# Minibinder mutations at a tyrosine-bearing surface of a bacterial phosphatase

A tyrosine, next to a tryptophan on a helix of a bacterial protein-tyrosine-phosphatase, meets both helices of a 65-residue minibinder. All complexes described here are modeled, and all binding outcomes are predicted from them rather than measured.

Target sequence: MKKILFVCHGNICRSAMAEFIMKDLVKKEEMSDQFYIESAATSTEELGNDMYAPAKQKLREKGIPFSRHYARQVTKKDYKLFDYILVMDSNNQRNIKRIIPHNPDHKIHLLLDGKNIADPWYTDDFETAYQDILKGCQTWLDRIIWKKY

Starting binder sequence: QLNLTPEGQLEFKKFFTLIGEYLLALADNEGGEDEALVEENAAAVAEFYEKKILPVIEEALRRQQ

Co-folded model of the target and the binder:
């Protein structure tokens, strides 16, 4: 069982989209029973809220299934539970340290290598966010599947 | 004096959230060790103001006519 946590600022756009995109990717590979996939926020601003409506519209447009989402904050226990903690940008990397101050097992990574995934909450550009998230999700899925161990 | 539409109110909420990110970057940069992240956040705040907040203010002023 591989356990993946996607993390962004509010858990209503980028990390929530990443959760459902990755769930769809693993389903299409017929590997859903080998993955445990969740998402969370570094902040408390959107706790309990569903995915932002434009984010849902983007996933619907792309044919990605999704369900009712409840935004939650990252906890210290998430570090122990998850094998991979994938953040969207440099602010997420810094802010997650306020909750998980140490990364001794090297579990915390950017979803997209060397690049920030711009927050569509601010940019209103959900297409670019979708494409960046999809690319990052596919890259990580390939790494996890083809790695021995 | 400015009466904002629901859309304008949302843009201001986004703006204050973005300012919050900038303030967190500043707070964590006490020794100056991550000035690039501080500058990145400052630029994001300025850009959002110009592209999103100024048009909301201008529209609200037009509606007062």
């Amino acid at each position: 069982m591989k356990k993946i946590l996607f993390v962004c600022h509010g858990n209503i756009c980028r990390s929530a989209m990443a959760e459902f995109i990755m769930k769809d990717l693993v389903k299409k590979e017929e590997m859903s029973d080998q993955f445990y996939i969740e998402s969370a926020a570094t902040s408390t601003e959107e706790l309990g809220n569903d995915m932002y409506a434009p984010a849902k519209q983007k996933l619907r447009e792309k044919g990605i299934p999704f369900s009712r989402h409840y935004a939650r904050q990252v906890t210290k226990k998430d570090y122990k539970l998850f094998d991979y903690i994938l953040v969207m940008d440099s602010n997420n990397q810094r802010n997650i340290k306020r909750i998980i101050p140490h990364n001794p097992d090297h579990k915390i990574h950017l979803l997209l290598d060397g690049k920030n995934i711009a927050d569509p909450w601010y940019t209103d550009d959900f297409e670019t966010a979708y494409q960046d998230i999809l690319k990052g999700c596919q890259t990580w899925l390939d790494r996890i599947i083809w790695k021995k161990y | 004096q400015l009466n904002l539409t629901p859309e304008g109110q949302l843009e201001f909420k986004k703006f204050f959230t973005l300012i919050g990110e900038y303030l967190l970057a500043l707070a964590d940069n006490e020794g100056g060790e991550d000035e690039a992240l501080v500058e990145e956040n400052a630029a994001a705040v300025a850009e959002f103001y110009e592209k999103k907040i100024l048009p909301v203010i201008e529209e609200a002023l037009r509606r007062q006519q």

The tyrosine, target Tyr122, initially touches binder Lys14, Leu18 and Phe48. The site also includes the target's His9, Asn91 and Trp121, its acidic Glu46 and Asp124, and its basic Arg94 and Arg98. Every mutation is in the binder and is made on the reference, meaning the best design so far.

## Helix 1 near target His9 and Trp121

The p.Glu21Leu + p.Asp28Gly design, set against the starting reference, is a stronger predicted binder. In helix 1, Glu21 hydrogen-bonds to target His9 and Asn95 and lies against His9 and Asn91, whereas Leu21 rests on target His9 and Tyr122. Asp28 forms salt bridges with target Arg94 and Arg98, while Gly28 makes a backbone hydrogen bond to Arg94. A nonpolar side chain may suit the two rings better than a carboxylate, although this design does not separate the mutations. Both are carried forward.

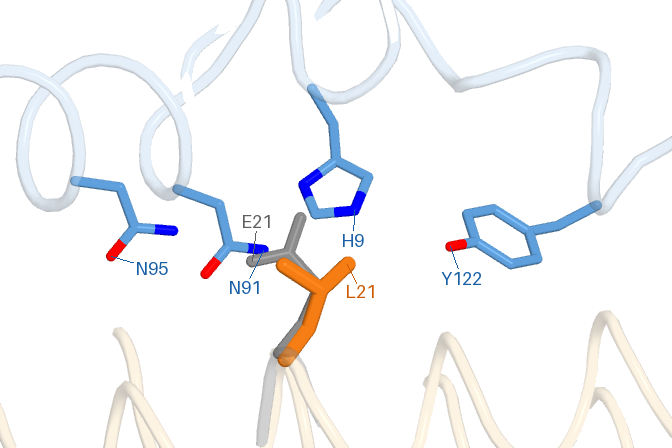
Binder p.Glu21Leu is shown with target His9, Asn91, Asn95 and Tyr122, the old side chain in gray, the new in orange and target residues in blue. Dashes in these pictures mark polar contacts in a single prediction; the text counts only contacts that most of the models share.

For p.Lys13Arg, the predicted effect on binding is a probable wash. Lys13 in helix 1 lies against target Trp121, which arginine only grazes. The charge is conserved, and the looser contact apparently costs little. The reference keeps Lys13.

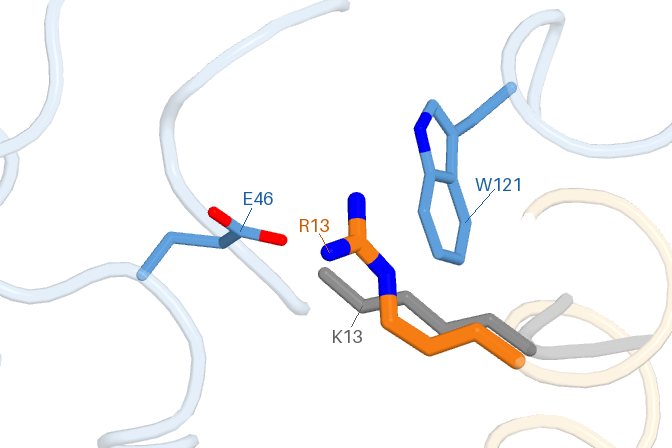
Binder p.Lys13Arg is shown with target Glu46 and Trp121.

The p.Leu21Asn design underperforms the reference in modeled binding. Leucine's packing against target His9 and Tyr122 gives way to glancing contacts with these residues and Asn91, and binder Leu24 loses its backbone hydrogen bond to target Arg98. A polar amide probably covers the rings less well, and Leu21 stays.

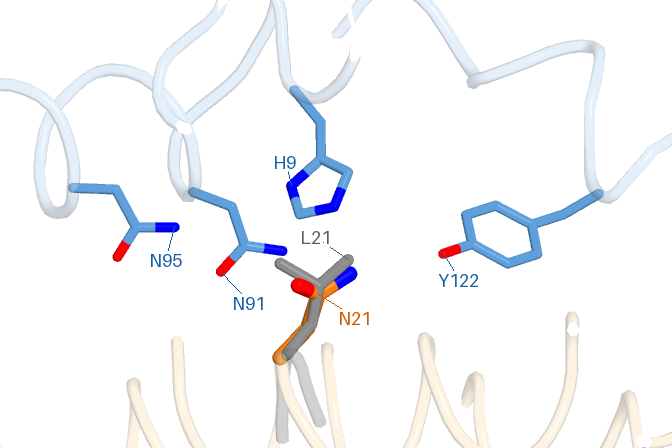
Binder p.Leu21Asn is shown with target His9, Asn91, Asn95 and Tyr122.

## The binder loop and its flanking helices

Carrying p.Asp34Thr + p.Phe48Lys, the binder is expected to be far weaker than the reference. In the reference, loop residue Asp34 lies against target Arg94 in a salt bridge, and Phe48 in helix 2 contacts target Tyr122. The mutant cannot be placed reliably, so its contacts are unknown. Losing the charge pair or exchanging a ring for a cation could each be responsible, and neither mutation is kept.

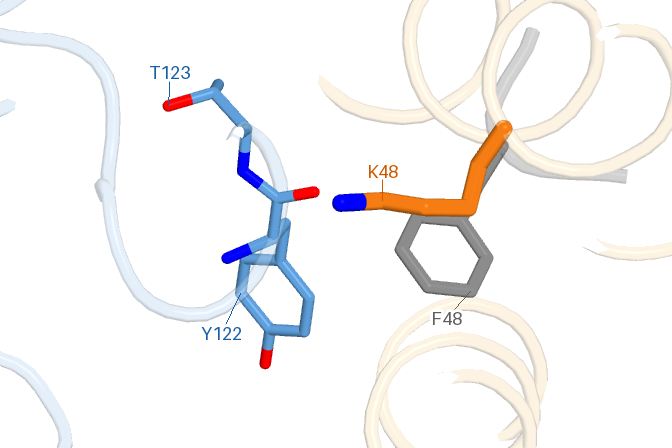
Binder p.Phe48Lys, overlaid on the reference pose, is shown with target Tyr122 and Thr123.

Compared with the reference, p.Asp34Trp is predicted to reduce affinity sharply. No dependable binding arrangement emerges. A bulky, neutral indole cannot reproduce the salt bridge to target Arg94, so lost charge, added size or both may account for the result. Asp34 remains.

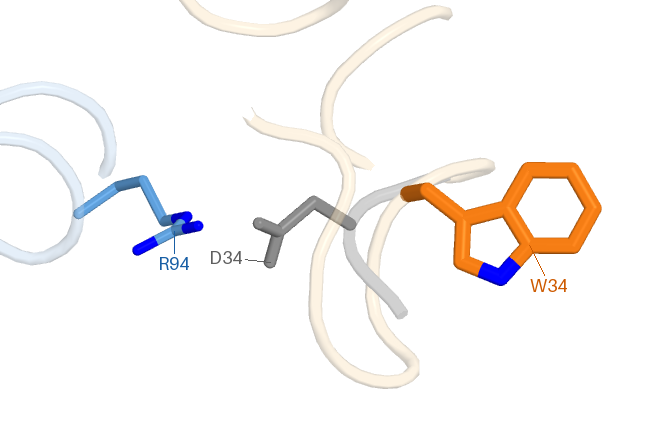
Binder p.Asp34Trp, overlaid on the reference pose, is shown with target Arg94.

With p.Leu24Ile + p.Asn41Arg, predicted binding goes down steeply. In the reference, the Leu24 backbone in helix 1 hydrogen-bonds to target Arg98, and Asn41 in helix 2 to target Asn91. The mutant's position on the target is uncertain. Isoleucine is less favorable in helices, and arginine brings length and positive charge near a basic surface, but neither can be singled out. Both are dropped.

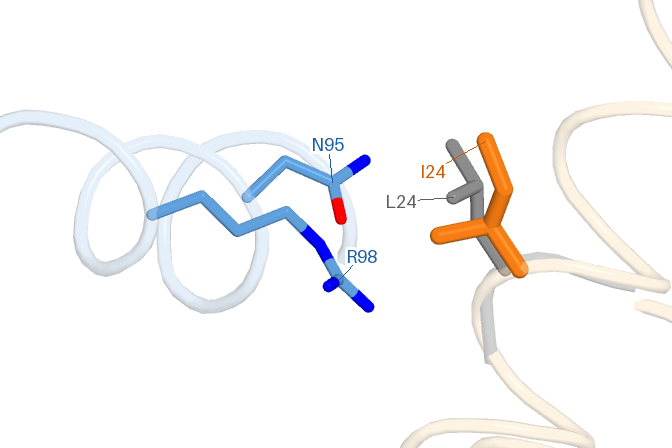
Binder p.Leu24Ile, overlaid on the reference pose, is shown with target Asn95 and Arg98.

The p.Leu24Asn + p.Asp34Asn design is a weaker predicted binder than the reference. Asn24 hydrogen-bonds to target Arg94, Asn95 and Arg98, but neutral Asn34 loses the salt bridge and only brushes Arg94. Binder Leu21 also ceases to pack against target His9 and Tyr122, and binder Gly28 loses its backbone bond. The new polar contacts seem not to repay these losses, and the reference stands.

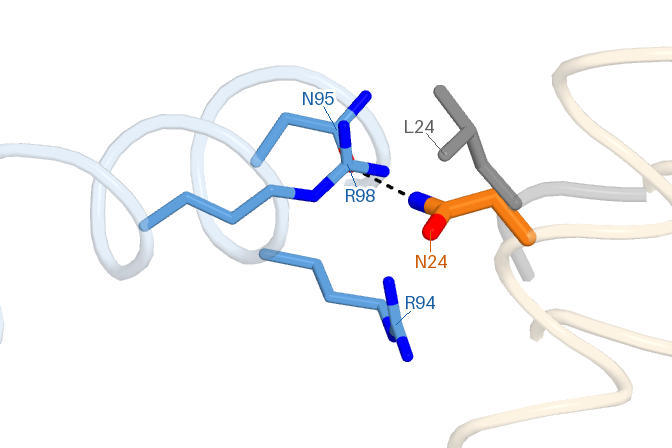
Binder p.Leu24Asn is shown with target Arg94, Asn95 and Arg98.

For p.Leu21Tyr + p.Asp34Glu, the prediction is a large impairment. No trustworthy complex shows what replaces the Leu21 contacts with target His9 and Tyr122 or the Asp34 pairing with target Arg94. Tyrosine may be too large, or glutamate may hold its charge too far out. Neither is retained.

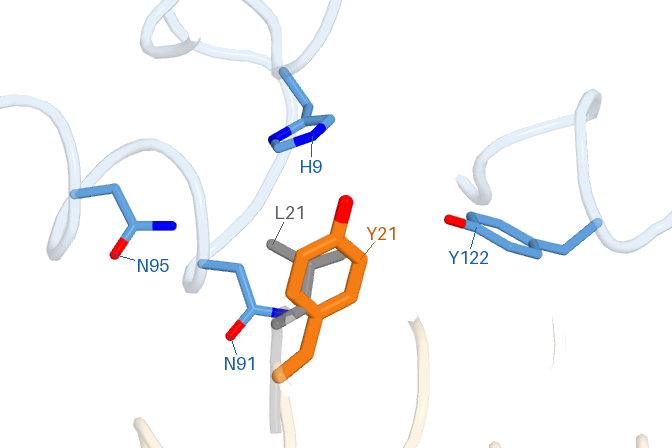
Binder p.Leu21Tyr is shown with target His9, Asn91, Asn95 and Tyr122.

## Around target Tyr122

The p.Thr17Ser design outperforms the reference in computed binding. Thr17 in helix 1 simply rests against target Tyr122. Ser17 hydrogen-bonds to target His9, Glu45 and Tyr122 and sits against Trp121 and Tyr122, while binder Leu21 gains contact with target Asn91. Removing the methyl group plausibly lets the hydroxyl reach its polar partners. This design becomes the reference.

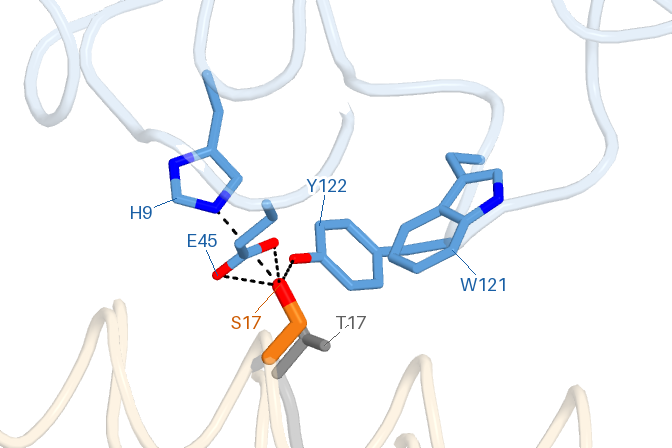
Binder p.Thr17Ser is shown with target His9, Glu45, Trp121 and Tyr122.

Carrying p.Leu18Ala, the binder is predicted to be weaker than the reference. Either side chain at this helix 1 position contacts target Tyr122, but with alanine, binder Ser17 loses its hydrogen bond to target His9. The larger leucine may cover more of the ring and help position its neighbor, and it is kept.

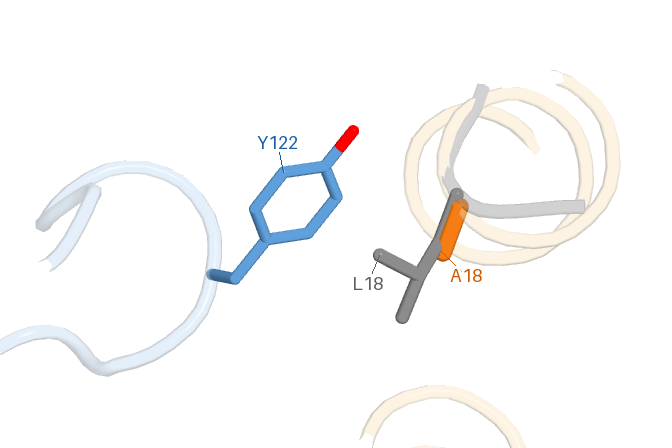
Binder p.Leu18Ala is shown with target Tyr122.

Relative to the reference, p.Lys51Arg is predicted to enhance affinity. Lys51 in helix 2 has no persistent partner on the target, whereas Arg51 hydrogen-bonds to the backbone of target Tyr122. Since the charge is unchanged, the reach and geometry of the guanidinium group are the likely advantage. Arg51 joins the reference.

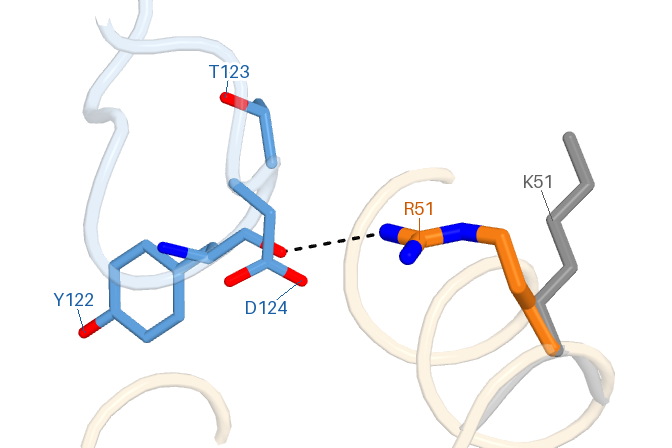
Binder p.Lys51Arg is shown with target Tyr122, Thr123 and Asp124.

## Helix 2 and the loop-facing end of helix 1

With p.Glu35Gln, predicted binding stays put. Neither side chain at this helix 2 position engages the target consistently, which fits the indifference to removing its charge. The reference retains Glu35.

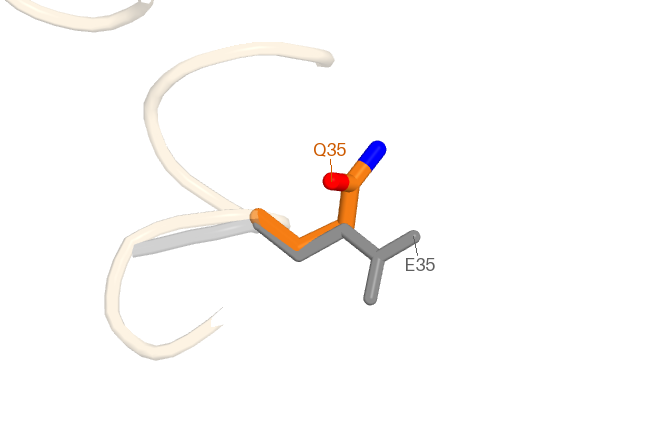
Binder p.Glu35Gln is shown, with no target residue near enough to draw.

The p.Gly28Asp + p.Ala42Lys design, set against the reference, is an equivalent predicted binder. Asp28 trades glycine's backbone bond to target Arg94 for packing against that residue and a salt bridge to target Arg98. Position 42 in helix 2 makes no lasting target contact before or after. Neither mutation is adopted.

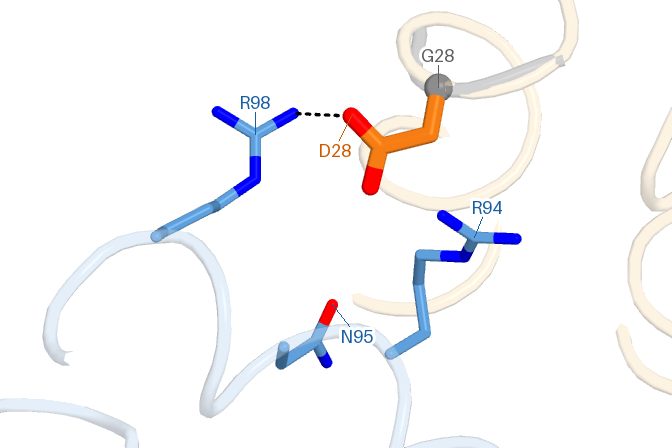
Binder p.Gly28Asp is shown with target Arg94, Asn95 and Arg98.

For p.Asn41Gln, the computed effect is a severe impairment. Glutamine still touches target Asn91 but lacks asparagine's hydrogen bond to it. Binder Lys13 and Ser17 lose their packing against target Trp121, and Ser17 its bond to target His9. New contacts, from binder Leu10 to target Trp121 and a salt bridge from binder Arg51 to target Asp124, do not appear to compensate. One extra methylene seems to shift the wider interface, and Asn41 stays.

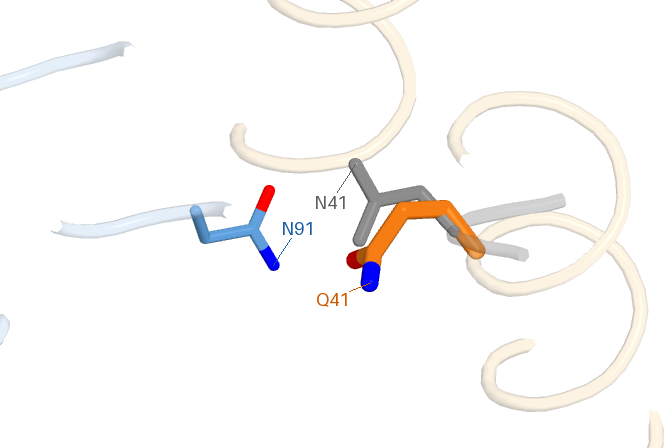
Binder p.Asn41Gln is shown with target Asn91.

The p.Gly28Pro + p.Phe48Asn design falls far short of the reference in modeled binding. Pro28 loses the backbone bond to target Arg94, which binder Ala25 now makes, and Asn48 scarcely reaches target Tyr122. Binder Leu21 and Arg51 lose their respective packing and hydrogen bond with that tyrosine, and binder Ser17 its packing with target Trp121. Helix distortion by proline and loss of the phenyl ring are both plausible causes. The reference is unchanged.

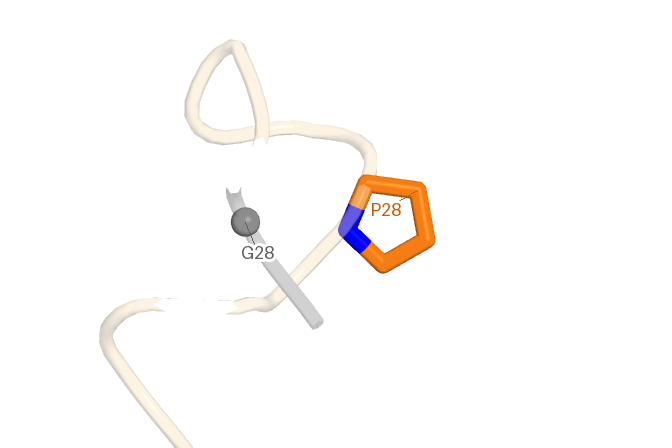
Binder p.Gly28Pro is shown with the old binder overlaid on the new pose and no target residue near enough to draw.

Carrying p.Gly28Asp alone, the binder is predicted to be about as strong as the reference. Salt bridges to target Arg94 and Arg98 replace glycine's backbone bond, while binder Leu21 loses its packing against target Tyr122, possibly an even exchange. Gly28 stays. This reversal suggests that Leu21 supplied the gain in the first design, although the background now differs.

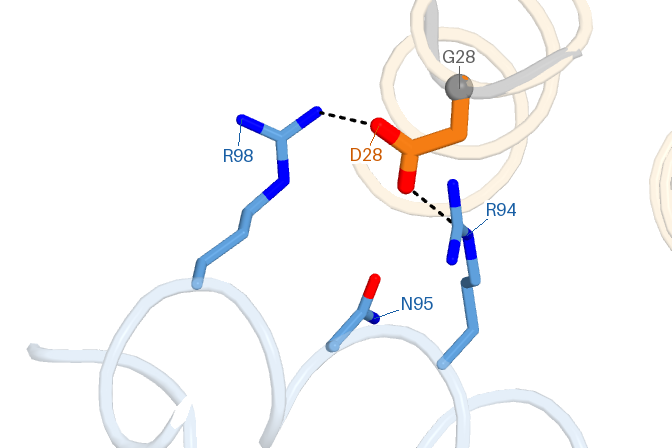
Binder p.Gly28Asp is shown beside target Arg94, Asn95 and Arg98.

## The interface as a whole

The best design is p.Thr17Ser + p.Glu21Leu + p.Asp28Gly + p.Lys51Arg. It is predicted to bind far better than the starting binder, and its interface is modeled with confidence.

Final binder sequence: QLNLTPEGQLEFKKFFSLIGLYLLALAGNEGGEDEALVEENAAAVAEFYERKILPVIEEALRRQQ

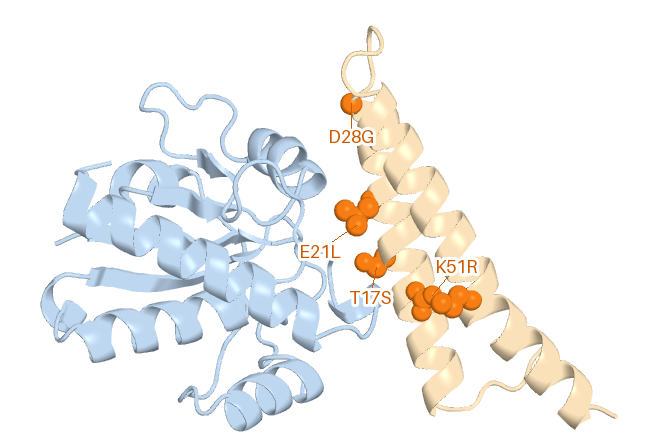
The final complex is shown with the target in pale blue, the binder in pale orange and side chains that differ from the start as orange spheres.

The predictions favor nonpolar side chains around target Tyr122: leucine at binder positions 18 and 21 and probably phenylalanine at 48, which is only mutated in combination. They also favor closely fitted hydrogen bonds, from a small Ser17 to target His9, Glu45 and Tyr122, from Asn41 to target Asn91, and from Arg51 to the target Tyr122 backbone.

Among charged contacts, the models favor binder Asp34 opposite target Arg94. Every design replacing it fares worse, though only tryptophan is tested alone. Binder Lys13 pairs with target Glu46 and tolerates arginine, while binder Lys14 and Lys52 pair with target Asp124 and remain untested. Position 28 accepts glycine or aspartate, and the changes tried at 35 and 42 appear neutral.

The predictions argue against shrinking binder Leu18 to alanine, placing an amide at 21, putting a bulky neutral residue at 34, or lengthening Asn41 even by one carbon. They favor keeping the packing around the target's aromatic residues over adding polar contacts at its expense.